# Antibody variants against a fatty acid kinase subunit A-like domain

The starting design is an antibody Fv that sits across the strands and acidic loops of its target, a fatty acid kinase subunit A-like middle domain-containing protein from Bacillota.

Target: MLEFKYDTQLLIEGEDLDEDVISRYFTENFKGDCLLAVGDEELIKIHFHTNEPWKVLEYCATLGEIYDIVVEDMDRQSRGLKG

Starting design: VH: EVQLVQSGAEVKKPGSSVKVSCKASGGTFSYYAISWVRQAPGQGLEWMGGIYILFGITNYAQKFQGRVTITADESTSTAYMELSSLRSEDTAVYYCARKGFGSSLEYSPSWGQGTLVTVSS VL: NFMLTQPHSVSESPGKTVTISCTRSSGSISRKKVYWYQQRPGSAPTTVIYRDDERPSGVPDRFSGSIDSSSNSASLTISGLKTEDEADYYCQSSASSSRLKVFGGGTKLTVL

Predicted structure:
């Protein structure tokens, strides 16, 4: 049983993006681990393990256009199922 | 200090292809976006496309879509731009330019020295 | 697709101030996405302003950048003009919802 079962990945395309601001927001507002928030003022890649991927997607959508979204259930994958 | 060193000048025939290299030294190569920009004789700067190396994501100007391919080799810290179906109008100096990410202190683009490509019959 | 329009040439005397405009034809001029490059004859471009108004290390503070949303334009201002400032100057920006980049046509600065 994984503590955080959803592998959540996406790209954010926008303006005035700041990876340190985004990383801090994740740390302060979302439960999860394996956070990656990296990029420049126009494009940020997010990777995060969480049980509430819909909250992550909602926040990221306020920052810009989100795309290349992948949410996979790692508990199902550990049982040999599609996540 | 990051330096960008480009491959040497080339003379090409119409219809052929050219591949220009851009070797970066200093910094962590994966954490850069590389742009390719050309300048025809007596003309201004024209953006061709770029790559976010860590993500492997490319973007191309519509004018060059289908003729340009931009790649990167992390093991040699080298980016490449290949332009196919060359025409005399492609005669230009080709530049690479680099911008860093995040906590990199190199947000301002740095430029390679340029590579002259001459297309003549 | 959009265009960035710059004056073809500007001139001014040493010690004076010159402003080079960069007007965007469609869509709003985006914050933090305007870059200014200096190119002397026979040389590669160098960056004098990035992200609208920031100067790279080594660029004098007499170079400044600004945005005017009402005219949908960016400006490069060079005060205390020196003869070594004589060069071509290019602005660059990108579309708000994409990473497509566009250069302005360039401005030749002549210092009397």
């Amino acid at each position: 049983m994984l503590e955080f079962k959803y592998d959540t990945q996406l790209l954010i395309e926008g303006e005035d993006l700041d990876e340190d601001v985004i990383s801090r927001y994740f740390t302060e507002n979302f439960k999860g681990d394996c956070l990656l928030a990296v990029g420049d003022e126009e494009l940020i890649k997010i990777h995060f393990h969480t049980n509430e991927p819909w909250k992550v997607l909602e926040y990221c959508a306020t920052l810009g256009e989100i795309y290349d979204i992948v949410v996979e259930d790692m508990d199902r994958q550990s049982r040999g199922l599609k996540g | 200090e990051v330096q960008l060193v480009q491959s040497g000048a080339e003379v090409k025939k119409p219809g052929s292809s050219v591949k220009v290299s851009c070797k970066a030294s200093g910094g962590t190569f994966s954490y850069y976006a590389i742009s390719w920009v050309r300048q025809a004789p007596g003309q201004g700067l024209e953006w061709m496309g770029g790559i976010y190396i860590l993500f492997g994501i490319t973007n191309y100007a519509q004018k060059f879509q289908g003729r340009v391919t931009i790649t990167a080799d992390e093991s040699t810290s080298t980016a490449y731009m290949e332009l196919s179906s060359l025409r005399s109008e492609d005669t230009a100096v080709y530049y690479c330019a680099r911008k860093g990410f995040g906590s990199s202190l190199e947000y301002s683009p740095s430029w390679g020295q340029g590579t002259l490509v001459t297309v003549s019959s | 697709n959009f265009m960035l329009t710059q004056p073809h040439s500007v001139s001014e005397s040493p010690g004076k101030t010159v402003t080079i405009s960069c007007t965007r034809s469609s869509g709003s001029i985006s914050r933090k996405k305007v870059y200014w490059y200096q190119q002397r004859p026979g040389s590669a471009p160098t960056t004098v302003i990035y992200r609208d108004d920031e100067r790279p290390s080594g660029v004098p503070d007499r170079f400044s950048g600004s945005i005017d949303s009402s005219s949908n334009s960016a400006s490069l201002t060079i005060s205390g003009l020196k003869t070594e400032d004589e060069a071509d100057y290019y602005c660059q920006s990108s579309a708000s919802s994409s990473r497509l980049k566009v250069f302005g046509g360039g401005t030749k600065l002549t210092v009397l």

Numbering is sequential along each chain. Antibody residues are marked heavy or light, and the rest belong to the target.

In CDR-H2, heavy Y52 hydrogen-bonds to D40, while heavy F55 and heavy I57 lie against the strands. In CDR-H3, heavy K99 forms salt bridges with D40 and E41. The light chain meets E13, E15, E41 and E42 with basic and polar side chains.

All structures are computed, and every effect reflects a model's assessment of the interface rather than a measurement. Each variant is compared with the working design, the best so far.

## Heavy I57V

Problem: What happens when this CDR-H2 isoleucine loses one carbon?

Solution: The variant ranks higher and becomes the working design. Isoleucine rests against target L11, whereas valine meets L43. One hydrophobic contact replaces another, which does not by itself explain the gain.

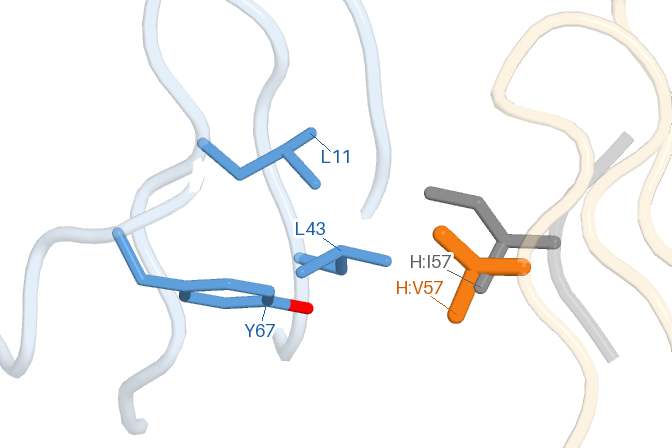
Heavy I57V with target L11, L43 and Y67; close-ups show the old side chain in gray, the new in orange and target residues in blue. These views use one predicted model apiece and draw its polar contacts as dashes; only those that persist from model to model count as bonds in the text.

## Heavy Y52I

Problem: How does isoleucine compare with tyrosine at this CDR-H2 position?

Solution: It brings a large predicted loss, so tyrosine stays. Tyrosine hydrogen-bonds to target D40 and lies against D40 and L43. Isoleucine has neither ring nor hydroxyl, and the variant cannot be placed reliably enough to describe its contacts.

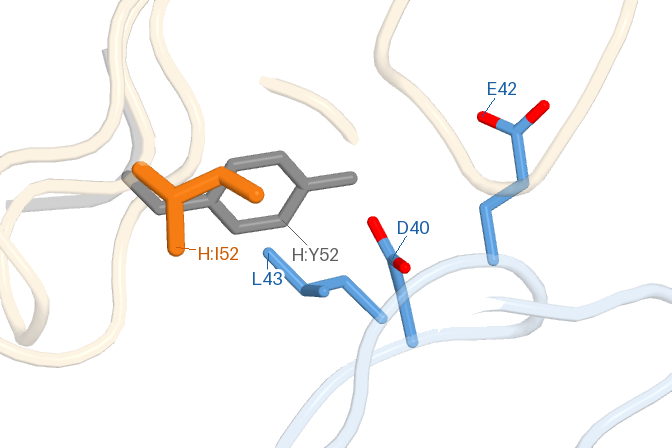
Heavy Y52I laid onto the earlier pose, with target D40, E42 and L43.

## Heavy Y52F

Problem: What if the ring remains and only the hydroxyl goes?

Solution: This variant ranks far lower and is set aside. Its placement is also uncertain. Phenylalanine cannot hydrogen-bond to target D40 through its side chain, which suggests that this bond is an important part of tyrosine's contribution.

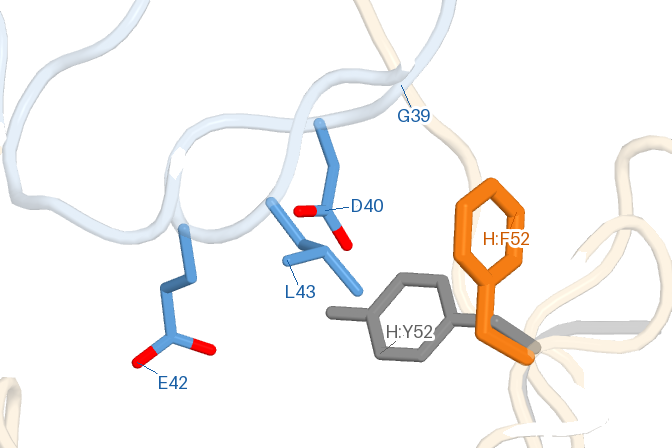
Heavy Y52F laid onto the earlier pose, with target G39, D40, E42 and L43.

## Heavy Y52L

Problem: How does leucine fare in the same place?

Solution: Leucine is predicted to weaken binding and is not kept. It touches target D40 but loses the hydrogen bond and the L43 contact. The antibody shifts, and heavy K99 loses its salt bridges to D40 and E41. New contacts, including heavy Y31 with L36 and heavy L54 with K45, apparently fail to compensate.

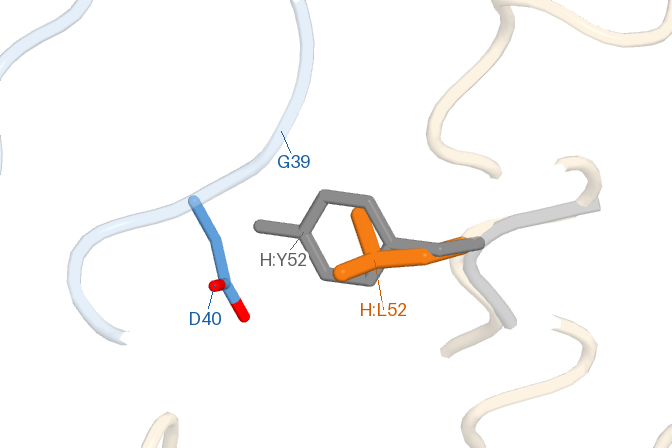
Heavy Y52L with target G39 and D40, the old binder laid onto the new pose.

## Heavy Y52D

Problem: What follows from replacing this tyrosine with aspartate?

Solution: Affinity is expected to fall sharply, and tyrosine remains. No dependable model of the complex emerges. A carboxylate cannot donate the hydrogen bond to target D40 and would probably repel that acid.

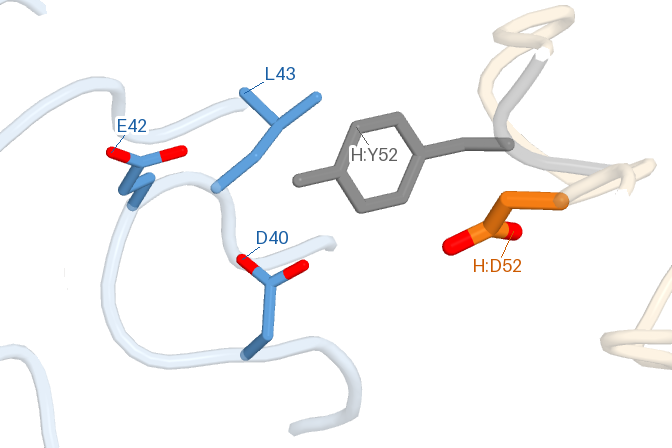
Heavy Y52D with target D40, E42 and L43.

## Heavy F55Y

Problem: What does adding a hydroxyl to this CDR-H2 ring do?

Solution: The result is a predicted loss, so phenylalanine stays. It contacts target V38, L43 and K45, while tyrosine contacts L11 and K45. The more polar ring seems to fit this largely hydrophobic strand surface less well.

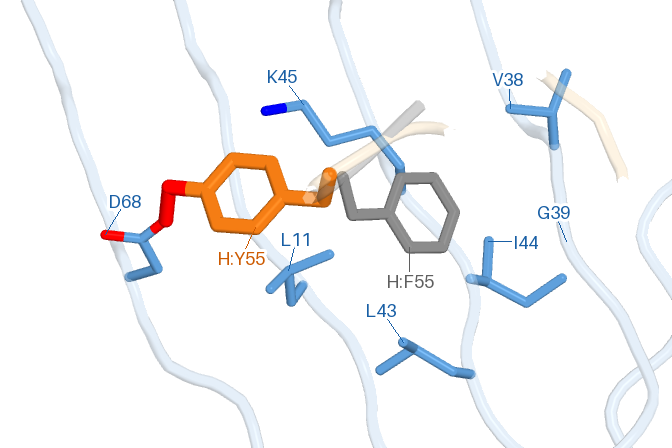
Heavy F55Y with target residues including L11, V38, L43 and K45.

## Heavy Y107R

Problem: How does the design respond to arginine in place of this CDR-H3 tyrosine?

Solution: Arginine is predicted to strengthen binding greatly and joins the working design. Tyrosine leans on target D40. Arginine instead lies along E19 and forms salt bridges with both E19 and D20. Pairing a long, positive side chain with two neighbouring helix acids probably accounts for the gain.

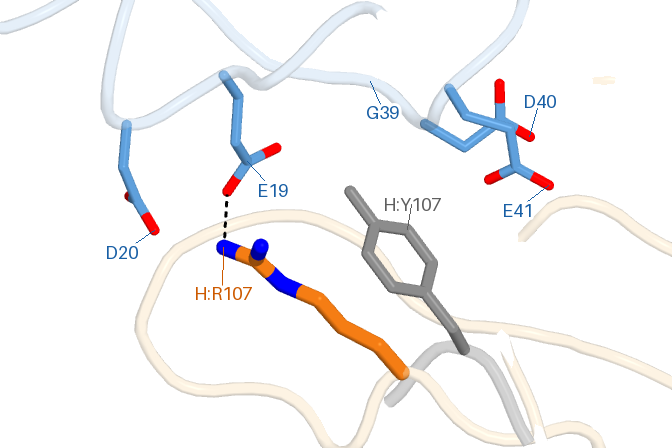
Heavy Y107R with target E19, D20, G39, D40 and E41.

## Light S94T

Problem: What is the effect of an extra methyl group on this CDR-L3 serine?

Solution: The variant ranks lower, and serine is retained. Both residues hydrogen-bond to target E42, and threonine also presses against it. However, light K33 loses its salt bridge to E42, so the added bulk may disturb how that acid is shared.

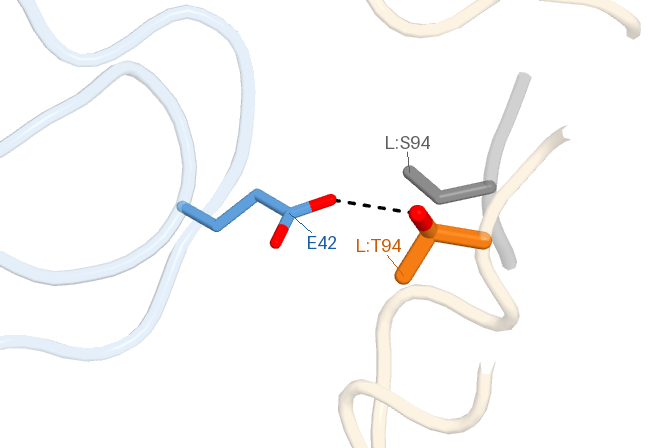
Light S94T with target E42.

## Heavy R107Q

Problem: What happens when neutral glutamine replaces the new arginine?

Solution: It is expected to reduce affinity, so arginine stays. The salt bridges to target E19 and D20 vanish, and glutamine finds no lasting partner. Contacts appear elsewhere, including a salt bridge from light R31 to E15, yet polarity alone seems a poor substitute for arginine's charge and reach.

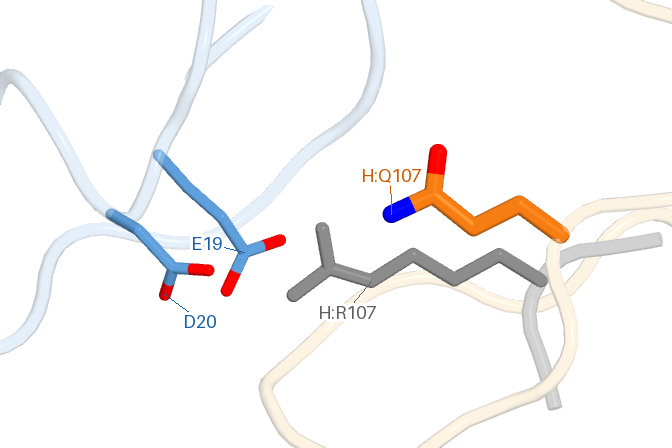
Heavy R107Q with target E19 and D20.

## Heavy F55V

Problem: How does a small hydrophobic residue compare with this CDR-H2 ring?

Solution: Valine ranks lower and is dropped. In the working design, phenylalanine spans target L11, V38, L43 and K45. Valine keeps only L11 and K45, probably because it is too small to cover the patch. Nearby contacts also rearrange, with heavy Y52 and heavy K99 no longer packed against D40.

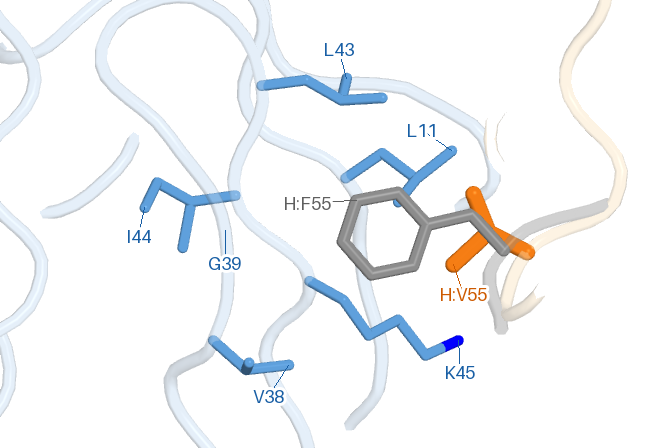
Heavy F55V with target residues including L11, V38, L43 and K45.

## Heavy F55E

Problem: What does glutamate do at the same position?

Solution: A large predicted loss follows, leaving the working design unchanged. Glutamate still touches target L11, L43 and K45, but loses V38 and makes no salt bridge with K45. Placing a negative charge on a hydrophobic patch within an acidic site is likely costly.

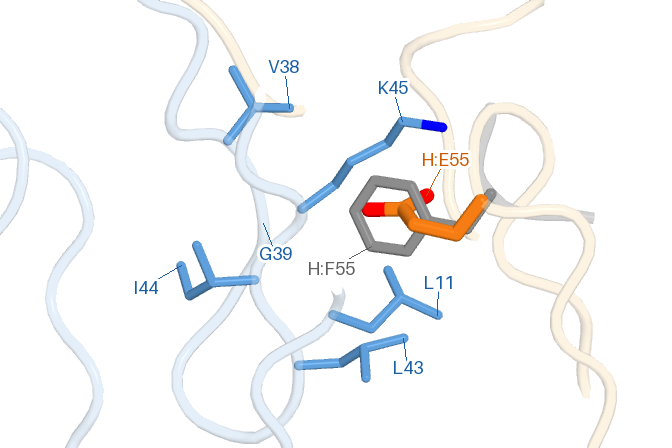
Heavy F55E with target residues including L11, V38, L43 and K45.

## Light R99F

Problem: What comes of exchanging this CDR-L3 arginine for phenylalanine?

Solution: The replacement is predicted to weaken binding greatly and is rejected. Arginine runs alongside target E13, E42 and L43 and forms a salt bridge with E13. Phenylalanine touches only E42. The backbone of light S98 gains a hydrogen bond to E13, apparently too little to offset the lost charge pairing and packing.

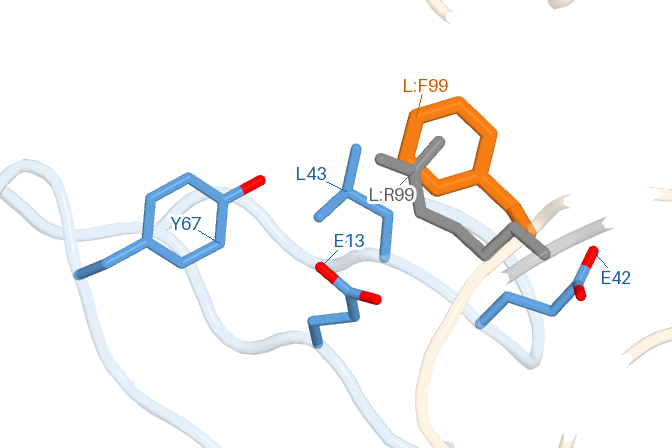
Light R99F with target E13, E42, L43 and Y67.

## Heavy G102R

Problem: How does arginine fare in place of this CDR-H3 glycine?

Solution: It ranks lower, so glycine remains. Glycine's backbone hydrogen bond to target E19 gives way to an arginine salt bridge, while heavy R107 loses its own bridge to E19. The two arginines appear to compete for one acid.

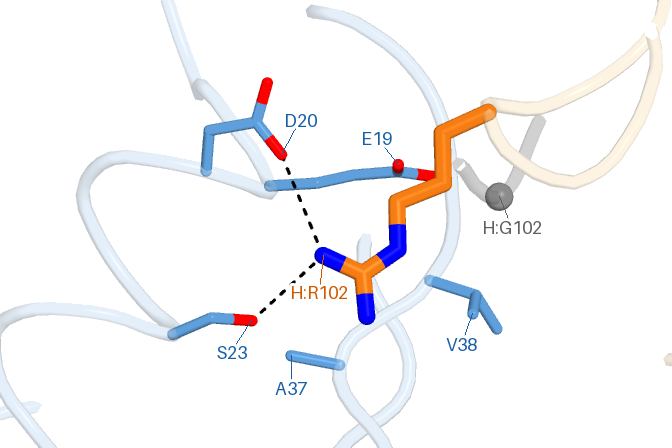
Heavy G102R with target E19, D20, S23, A37 and V38.

## Heavy Y52M

Problem: What if flexible methionine replaces the CDR-H2 tyrosine?

Solution: The predicted loss is large, and tyrosine is kept. Methionine touches target G39 and D40 but lacks the hydrogen bond and the L43 contact. Despite new contacts elsewhere, heavy F55 loses V38 and heavy V57 loses L43, suggesting that tyrosine helps seat the whole loop.

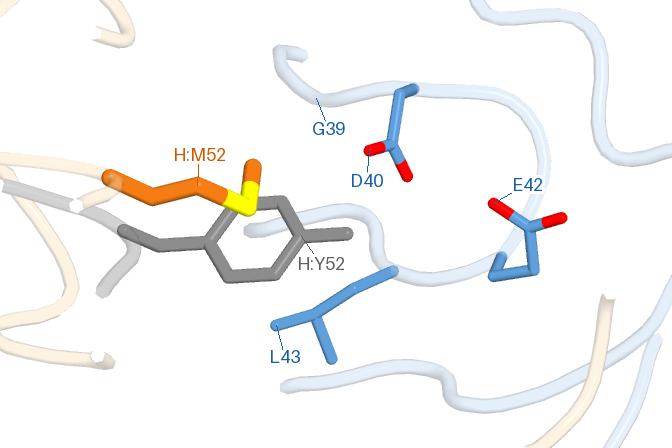
Heavy Y52M with target G39, D40, E42 and L43.

## Light K32R

Problem: What changes when one positive residue replaces another in CDR-L1?

Solution: Arginine is expected to enhance affinity and is carried forward. Lysine only grazes target D16 and E41, whereas arginine forms a salt bridge with E42. Light K33 leaves E15 and E42 to pair with D16 and touch E41, and light R31 pairs with E15. The gain plausibly comes from spreading the loop's charges across more acids.

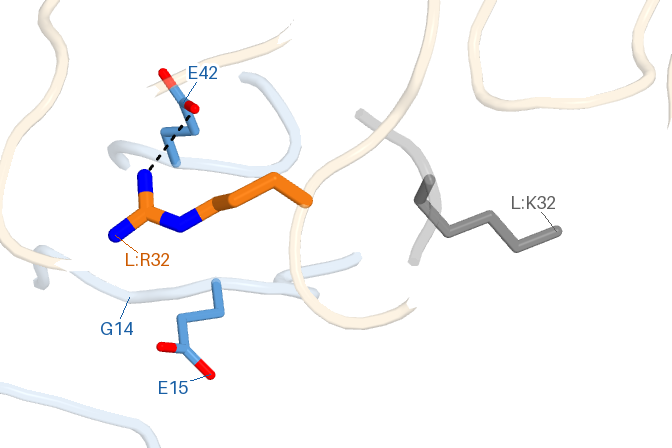
Light K32R with target G14, E15 and E42, the old binder laid onto the new pose.

## Heavy F101W

Problem: How does a larger ring affect this CDR-H3 position?

Solution: Tryptophan ranks lower, and phenylalanine stays. Both rest against target V38 and G39, and tryptophan also reaches E19. These contacts do not explain the loss.

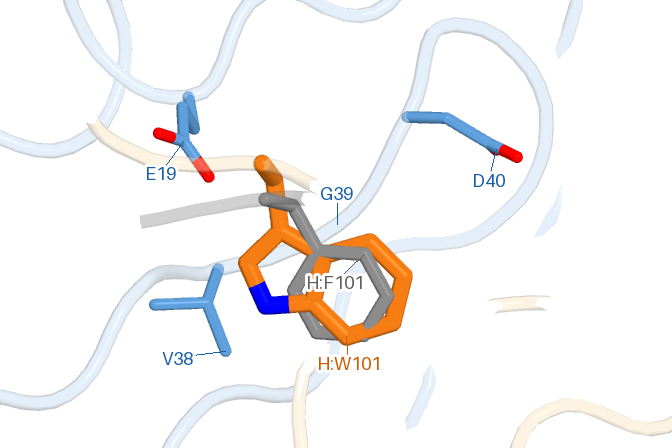
Heavy F101W with target E19, V38, G39 and D40.

## Heavy I57V, heavy Y107R and light K32R together

The best design overall carries these three replacements. It ranks far higher than the start, and its interface is predicted with confidence.

Final design: VH: EVQLVQSGAEVKKPGSSVKVSCKASGGTFSYYAISWVRQAPGQGLEWMGGIYILFGVTNYAQKFQGRVTITADESTSTAYMELSSLRSEDTAVYYCARKGFGSSLERSPSWGQGTLVTVSS VL: NFMLTQPHSVSESPGKTVTISCTRSSGSISRRKVYWYQQRPGSAPTTVIYRDDERPSGVPDRFSGSIDSSSNSASLTISGLKTEDEADYYCQSSASSSRLKVFGGGTKLTVL

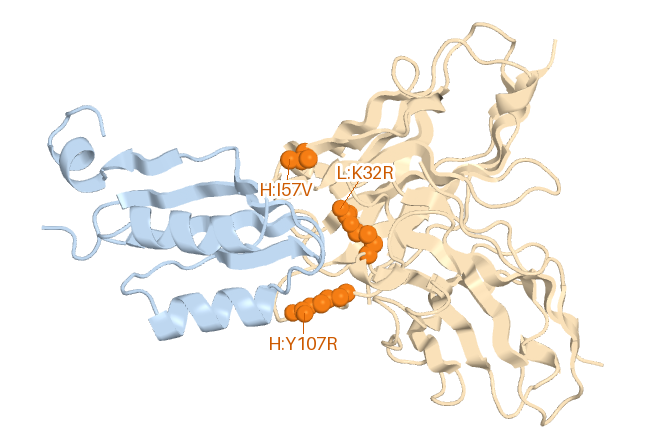
The final complex, with the target pale blue, the binder pale orange and side chains that differ from the start as orange spheres.

## What this target wants from a binder

The predictions favor aromatic residues over the target's strands. Heavy 52 calls for tyrosine, which hydrogen-bonds to D40 and lies against L43. Phenylalanine suits heavy 55, covering L11, V38, L43, I44 and K45, and also heavy 101, beside V38 and G39. Next to L43, valine is preferred to isoleucine at heavy 57.

Around this patch, they favor positive side chains matched to the target's acids: heavy R107 with E19 and D20, light R99 with E13, and light R32 with E42. Heavy K99, light R31, light K33 and light K101 add modelled salt bridges, though no variant replaces them. Small residues are preferred at heavy 102, where the glycine backbone bonds to E19, and at light 94, where serine bonds to E42.

The predictions argue against removing the heavy Y52 hydroxyl, making heavy 55 smaller or more polar, enlarging heavy 101, placing acids at heavy 52 or 55, and neutralizing heavy R107 or light R99. Extra positive charge is not favored everywhere: it can bring a predicted loss when it merely takes an acid from a neighbour.